The starting design is an antibody Fv that sits against 60S ribosomal protein L38, mainly through the CDR-H2 loop of its heavy chain (HC), with a smaller foothold from its light chain (LC).

Target sequence: MNIFYDKFNNLKPKQVQDIKNFLEITRRKDAKSACIKKNADHTKFKIRCSRYLYTLVVKDAKKATKLRESFPPALVVKEI

Starting design: VH: QITLKESGPTLVKPTQTLTLTCTFSGFSDDDSVLKASWIRQPPGKALEWLASILFFDLKTYNPSLKSRLTVTKDTSKNQVVLTMTNMDPVDTATYYCARLGGSEQGYWGQGTLVTVSS VL: DIQMTQSPSSLSTSVGDRVTITCRASQDIVKGLAWYQQKPGKAPKLLIYDGSKLHSGVASRFSGSGSGTDFTFTISSLQPEDVATYFCQQYYNLPTTFGQGTKLEIK

Structure prediction before any mutation:
Amino acid sequence: MNIFYDKFNNLKPKQVQDIKNFLEITRRKDAKSACIKKNADHTKFKIRCSRYLYTLVVKDAKKATKLRESFPPALVVKEI
Amino acid sequence: QITLKESGPTLVKPTQTLTLTCTFSGFSDDDSVLKASWIRQPPGKALEWLASILFFDLKTYNPSLKSRLTVTKDTSKNQVVLTMTNMDPVDTATYYCARLGGSEQGYWGQGTLVTVSS
Amino acid sequence: DIQMTQSPSSLSTSVGDRVTITCRASQDIVKGLAWYQQKPGKAPKLLIYDGSKLHSGVASRFSGSGSGTDFTFTISSLQPEDVATYFCQQYYNLPTTFGQGTKLEIK
């Protein structure tokens, strides 16, 4: 079976629908880094953990801002 | 200007449950502003973080005290509530609610002294 | 847990003197450190955040420096109203933790 991963996306993706659950993942010991991409009508968040790349799409710009502000300081964040 | 005020009993007997309320004022917005941390300071000692309620109702607890702590919010009253079970004389302290982190750093209530004794 | 060790525990000096207080973190906290002033019976007042950033409305005689594990708080010229206890807080990792404080007095 061929599973293609590049360096940034080597992990199996796992979509999260609930903002609170996503925020809990940012606080896990195995949360290594996060990536944030702003698009015209939504913001995508990704968290790299040991086994999964957790993803969340937030359409409300105010909620996306509050979510970003709620990330733990130790989490390395790259904004694209 | 954002203000926070603690309220609750000042005297509690050992083994009883303490309930403290943090009431917010000066906010212009919805339940997303009800984010707070509970911190205590025993007389003459360092501050100790107890629990936080963050955006999206995310709750975090000091691991050493987690089994005794519950934090909740009531958006209709602009309140955050701390419950601490099985109080002991060593829990005698001034209890503060505060907003820590982000752009809201530095907002603290006046504190309330809670004495635990027979 | 990240322990914060503060020194000195107390300090007595004269008006106009330079005051230096240090905090050491047991682990690298980058710049996730704040400095507070606390007067008796009052809540802590934030002075410095992110290691070196002056909080709004705080006098410019207060400053902070350092990163990693070693942090320094400085009062450039001590004023009578600066008599208080000063302490640091790391907020890089949970649980957020506090230094034990430095009691500052005037001779």

All structures and binding outcomes here are computed predictions, not measurements. Numbering is sequential along each chain, and residues without an HC or LC label belong to the target.

HC Phe56 nestles among the target's helical residues Ile19, Leu23, Lys63, Lys66 and Leu67. Beside it, HC Phe55 rests on Lys66, HC Leu58 meets Leu23 and Arg27, and HC Asp57 holds Lys20 through a salt bridge and a backbone hydrogen bond. HC Asp30 in CDR-H1 forms a salt bridge with Lys66, while LC Tyr92 in CDR-L3 covers the target's loop residues Pro73 and Ala74.

## Design 1

What happens when HC F55R and LC Y92V replace the rings lying on Lys66 and on Pro73 and Ala74, respectively?

The pair is predicted to destabilize the complex severely, and no reliable pose emerges. Arginine may be repelled by Lys66, and valine may be too short to cover the loop, but their effects cannot be separated.

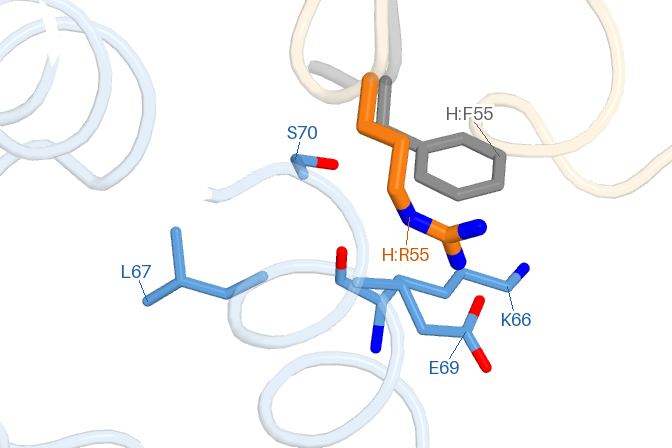
HC F55R overlaid on the earlier pose near Lys66, Glu69 and Ser70, with the old side chain gray, the new one orange and target residues blue. Here and below, any dashes link polar atoms that lie close in one sampled model; some don't hold up in repeat predictions, and the text doesn't count them.

## Design 2

HC Leu58 lies against Leu23 and Arg27, while HC Thr60 only grazes Arg27. How does HC L58Q/T60I fare?

It is predicted to bind far more weakly, and its placement is uncertain. One possible cause is that polar glutamine makes a poor partner for Leu23.

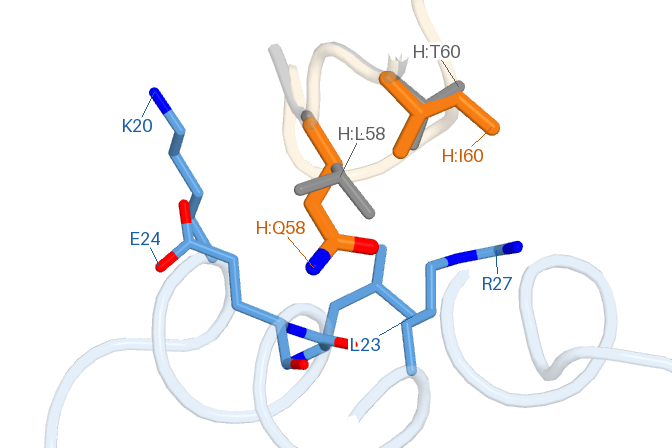
HC L58Q/T60I overlaid on the earlier pose near Leu23, Glu24 and Arg27.

## Design 3

In CDR-H2, HC Leu54 just brushes Arg27. What does HC L54Y do?

Predicted binding is essentially unchanged, so the starting design remains the current lead. Tyrosine also merely brushes Arg27, suggesting that its extra bulk finds little to grip.

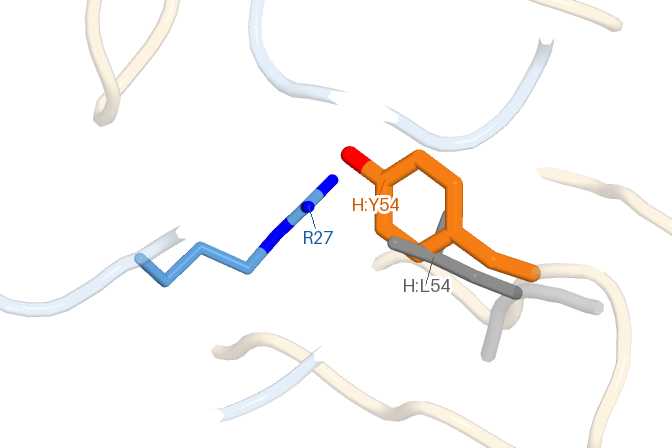
HC L54Y beside Arg27.

## Design 4

HC F56Q changes the ring seated by Ile19, Leu23 and Leu67, and LC Y92M changes the one over Pro73 and Ala74. What follows?

The modelled interaction gets much weaker, with no dependable pose. Placing an amide in a hydrophobic patch is plausibly costly, though the LC mutation may contribute.

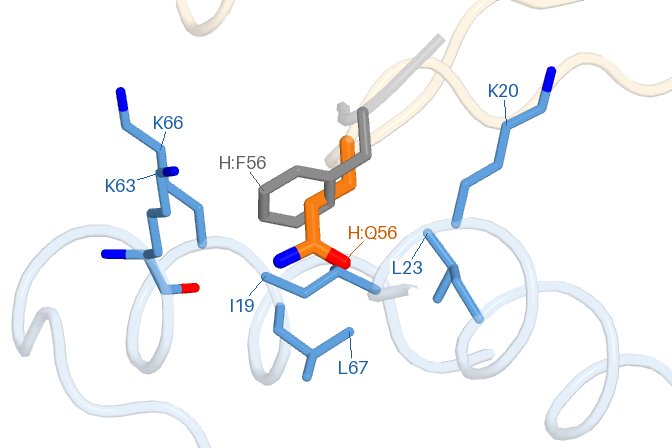
HC F56Q overlaid on the earlier pose among Ile19, Leu23, Lys66 and Leu67.

## Design 5

HC F56D/L58K puts charges at two positions that share Leu23 and also reach Leu67 and Arg27, respectively. How does the complex respond?

The predicted effect is strongly negative, and the binder cannot be placed with confidence. Burying aspartate among nonpolar groups is probably unfavorable, and the new lysine may repel Arg27.

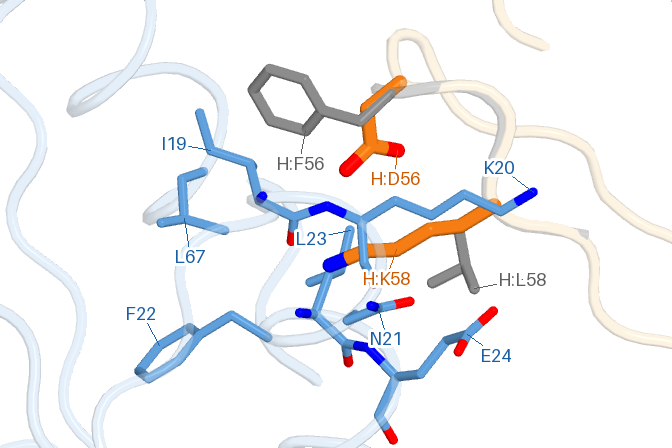
HC F56D/L58K overlaid on the earlier pose near Ile19, Leu23, Glu24 and Leu67.

## Design 6

HC Lys35 in CDR-H1 has no lasting contact with the target. What comes of HC K35F?

This mutation is predicted to diminish binding sharply, leaving no trustworthy pose. Direct contacts do not explain the loss; perhaps the ring disturbs the packing that supports the binding loops.

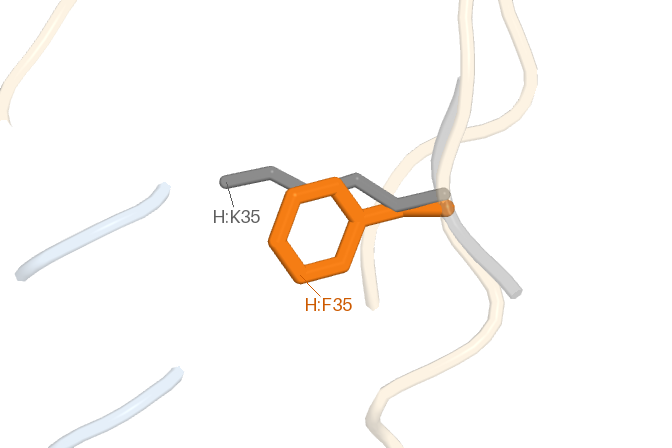
HC K35F, with no target residue near enough to draw.

## Design 7

HC Ser32 in CDR-H1 skims Lys66, and HC Leu54 skims Arg27. What does trimming both with HC S32A/L54G do?

The predicted effect is neutral, and neither mutation is kept. Alanine still skims Lys66, while glycine makes no steady contact, so both original side chains appear dispensable here.

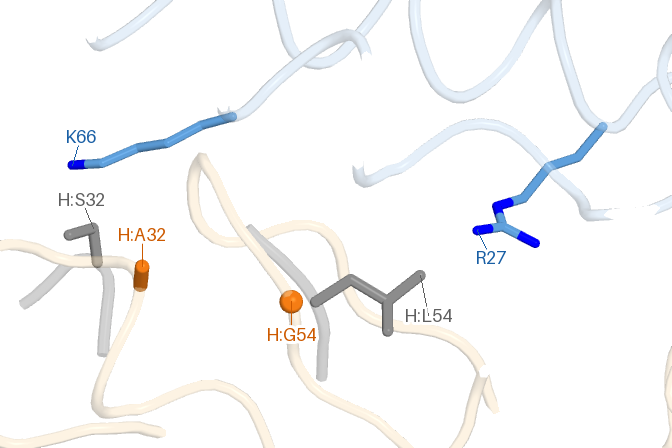
HC S32A/L54G with Arg27 and Lys66.

## Design 8

HC F56V/L58Y shrinks the side chain facing Ile19 and Leu67 and enlarges the one facing Leu23 and Arg27. What is the result?

The design is predicted to bind much more weakly, with no well-defined pose. Valine likely fills less of the hydrophobic patch than phenylalanine does, although tyrosine's part is unknown.

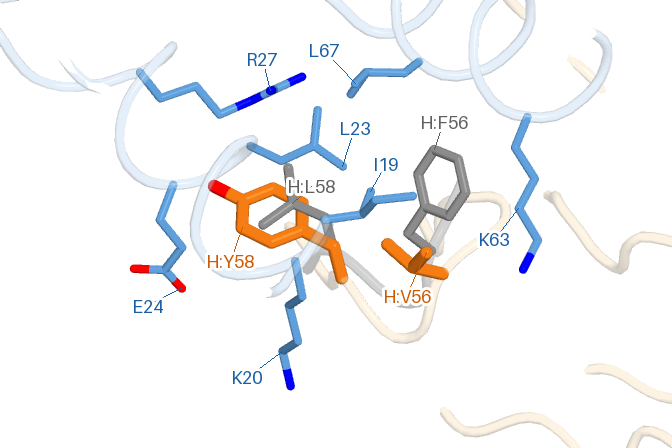
HC F56V/L58Y near Ile19, Leu23, Arg27 and Leu67.

## Design 9

In CDR-L1, neither LC Val30 nor LC Gly32 consistently touches the target. How does LC V30R/G32L fare?

It is predicted to boost binding greatly and becomes the current lead. LC Arg30 lies against Ala74 and hydrogen-bonds to its backbone, while LC Leu32 covers Pro73 and Ala74. LC Tyr91 takes over the Pro73 contact from LC Tyr92. Together, the longer side chains seem to bridge a gap to the target's loop, creating a second anchor.

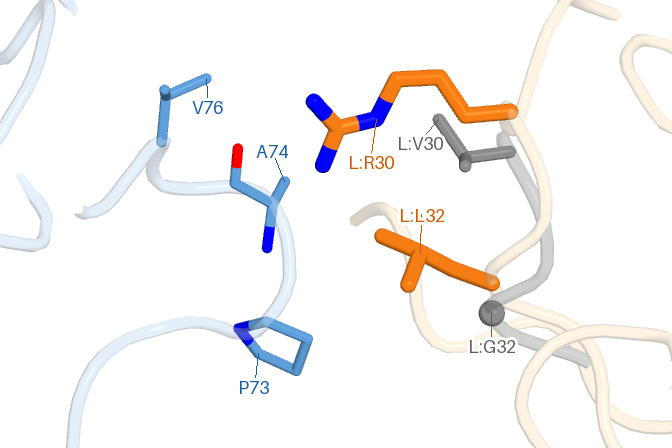
LC V30R/G32L with Pro73, Ala74 and Val76.

## Design 10

In the current lead, HC Phe55 touches Lys66, and HC Phe56 touches Ile19, Lys63, Lys66 and Leu67. What does HC F55Q/F56D bring?

These mutations are predicted to destabilize the complex badly, and the pose is unresolved. The nearby lysines might seem to invite an acid, but their hydrocarbon stems probably serve as packing surfaces for a ring.

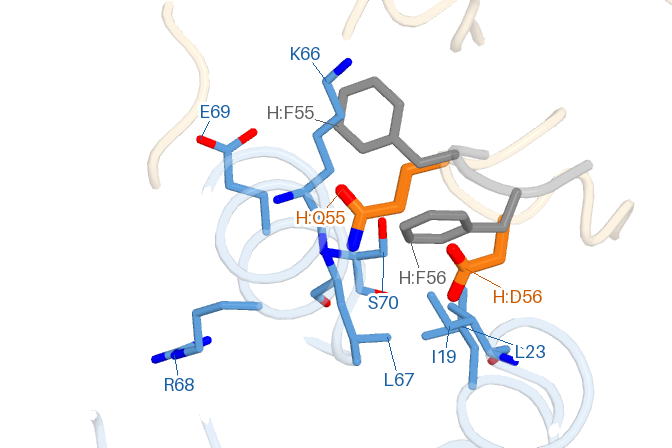
HC F55Q/F56D overlaid on the earlier pose near Ile19, Lys66, Leu67 and Glu69.

## Design 11

Neither HC Ser32 nor HC Ser103 in CDR-H3 now keeps a steady hold on the target. What happens with HC S32A/S103G?

The modelled interaction stays about as strong, and the current lead stands. HC Ala32 settles against Lys66, apparently too small a gain to matter, and HC Gly103 remains unengaged.

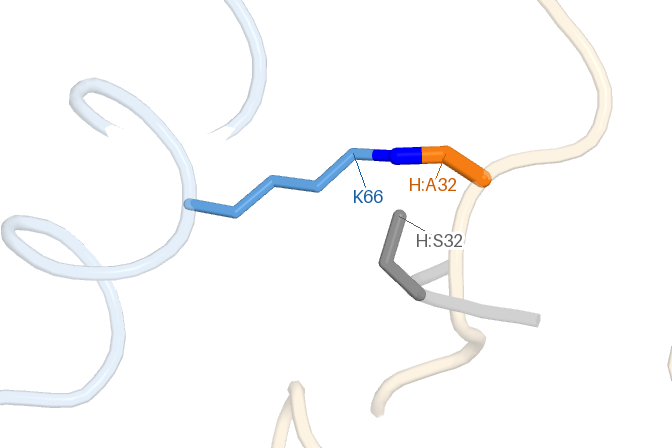
HC S32A beside Lys66.

## Design 12

HC F55E/F56D/L58S alters the residues spanning the helices, including Lys66, Leu67 and Leu23, while LC R30F replaces the arginine bonded to Ala74. What is their combined effect?

Predicted binding diminishes steeply, with no credible pose. The design likely loses hydrophobic packing on the helices, and a phenylalanine side chain cannot supply the hydrogen bond to Ala74.

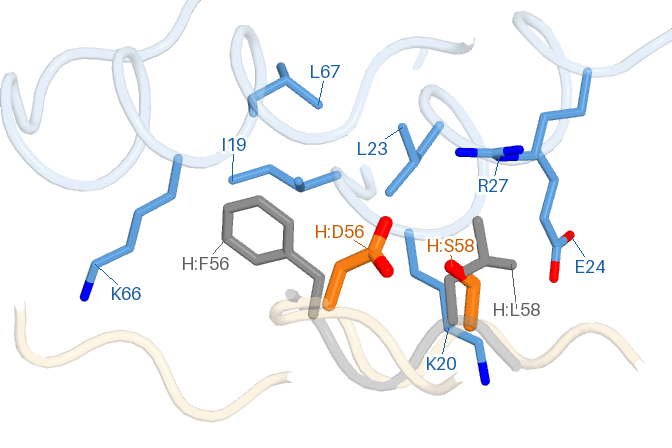
HC F56D/L58S overlaid on the earlier pose near Ile19, Leu23, Arg27 and Leu67.

## Design 13

HC Asp57 makes a backbone hydrogen bond with Lys20. What does lengthening it through HC D57E do?

Predicted binding hardly shifts, and the mutation is dropped. Glutamate only grazes Lys20, while HC Phe56 regains contact with Leu23, so the two changes may offset each other.

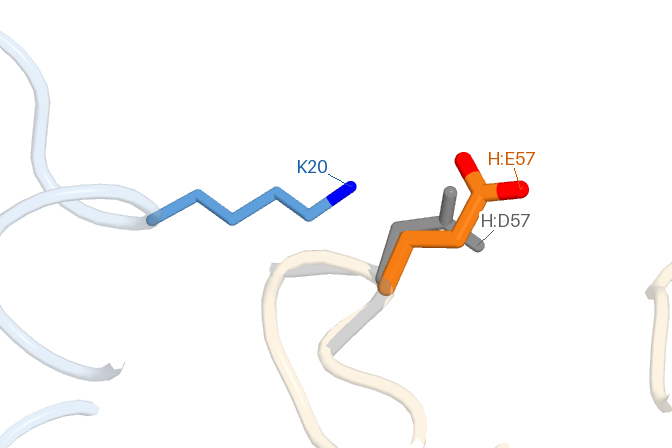
HC D57E beside Lys20.

## Design 14

HC Leu58 now rests on Leu23, Glu24 and Arg27. How does HC L58F compare?

The mutation is predicted to stabilize the complex and joins the current lead. Phenylalanine keeps those partners and reaches Lys20. HC Phe55 also gains Glu69, though HC Asp57 loses its backbone hydrogen bond to Lys20. The broader ring probably covers the helix more fully while keeping the position nonpolar.

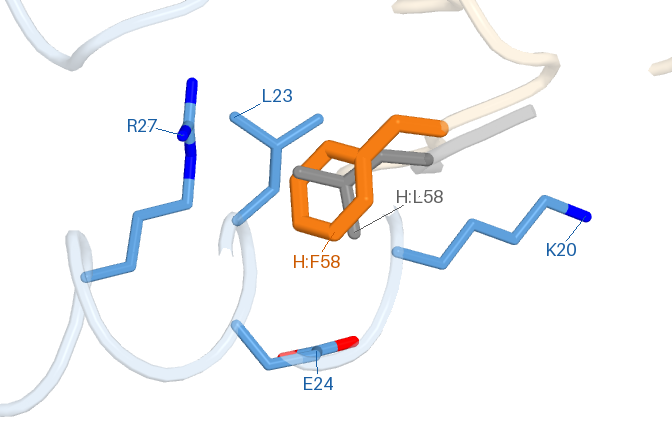
HC L58F with Lys20, Leu23, Glu24 and Arg27.

## Design 15

HC F55H/G102S/S103G/G106A changes the ring against Lys66 and Glu69, plus three CDR-H3 residues without steady target contacts. Where does this leave the design?

It is predicted to bind more tightly, and all four mutations enter the current lead. HC His55 stays against Lys66 and hydrogen-bonds to Glu69. HC Ser102 and HC Gly103 brush Pro73, while HC Ala106 makes no lasting contact. Elsewhere, HC Lys35 bonds to the Glu69 backbone and HC Leu54 meets Ser70. Histidine plausibly suits this polar edge by combining a flat ring with hydrogen bonding, but the CDR-H3 changes may matter too.

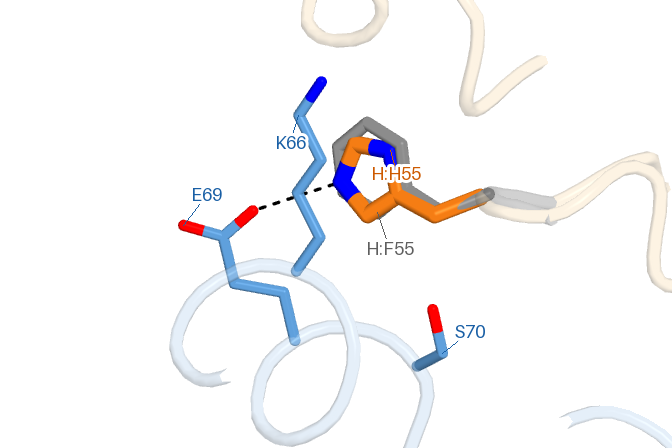
HC F55H with Lys66, Glu69 and Ser70.

## Design 16

LC Tyr92 leans on Ala74. What follows from LC Y92H?

The predicted effect is negligible, so tyrosine stays. Histidine leans on Ala74 as well, suggesting that either ring can serve.

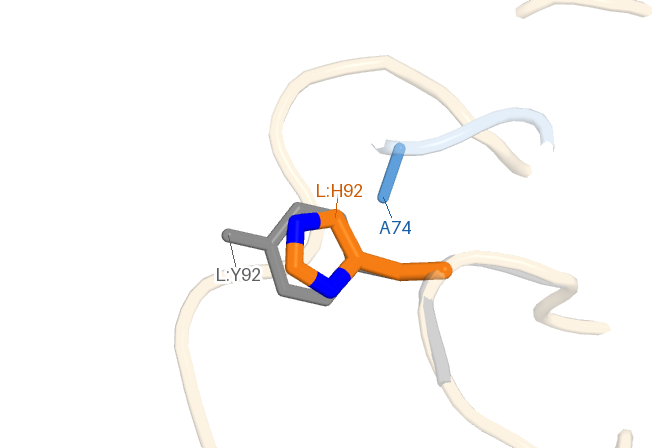
LC Y92H beside Ala74.

## Design 17

HC His55 engages Lys66 and Glu69; HC Phe58 covers Leu23, Glu24 and Arg27; HC Gln105 in CDR-H3 has no steady target partner; and LC Arg30 bonds to Ala74. What do HC H55P/F58L/Q105F and LC R30S produce?

The modelled interaction gets far weaker. HC Pro55 touches Ser70 in place of Lys66 and Glu69, HC Leu58 keeps only Leu23 and Glu24, and neither HC Phe105 nor LC Ser30 holds the target. HC Leu54 also loses Ser70. New Lys20 contacts from HC Phe56 and HC Asp57 apparently cannot make up for the lost packing and hydrogen bonds.

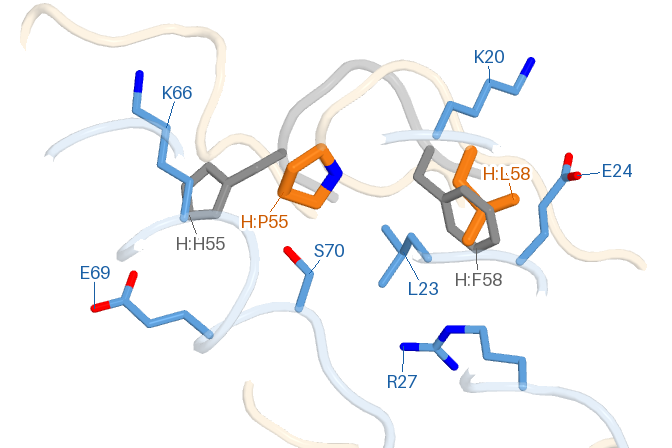
HC H55P/F58L with Leu23, Glu24, Arg27, Lys66, Glu69 and Ser70.

## What the predictions favor

Design 15 is the best overall and is predicted to bind far more tightly than the starting design. It carries HC F55H/L58F/G102S/S103G/G106A and LC V30R/G32L, and its interface is modelled with confidence.

Final design: VH: QITLKESGPTLVKPTQTLTLTCTFSGFSDDDSVLKASWIRQPPGKALEWLASILHFDFKTYNPSLKSRLTVTKDTSKNQVVLTMTNMDPVDTATYYCARLGSGEQAYWGQGTLVTVSS VL: DIQMTQSPSSLSTSVGDRVTITCRASQDIRKLLAWYQQKPGKAPKLLIYDGSKLHSGVASRFSGSGSGTDFTFTISSLQPEDVATYFCQQYYNLPTTFGQGTKLEIK

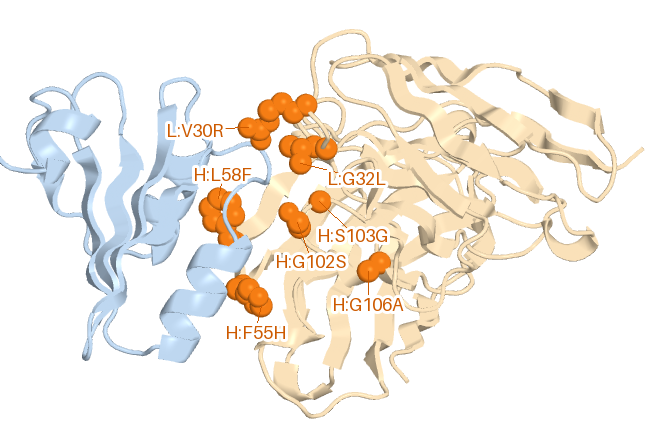
The final complex, with the target pale blue, the binder pale orange and side chains that differ from the start as orange spheres.

On the target's helices, the predictions favor nonpolar rings: HC Phe56 against Ile19, Lys63, Lys66 and Leu67, and HC Phe58 across Leu23, Glu24 and Arg27. Polar partners surround this core. HC His55 packs against Lys66 and bonds to Glu69, HC Lys35 bonds to the Glu69 backbone, and HC Asp57 forms a salt bridge with Lys20. The salt bridge to Lys66 now comes from HC Asp31.

At the Pro73 and Ala74 loop, the predictions favor side chains long enough to pack and offer a backbone hydrogen bond, as LC Arg30 and LC Leu32 do together, supported by LC Tyr91 and a ring at LC position 92.

The predictions argue against phenylalanine at HC position 35 and against small, polar or charged replacements at HC positions 56 and 58, although those replacements appear only alongside other mutations. The substitutions tried at HC positions 32, 54 and 57 make little predicted difference.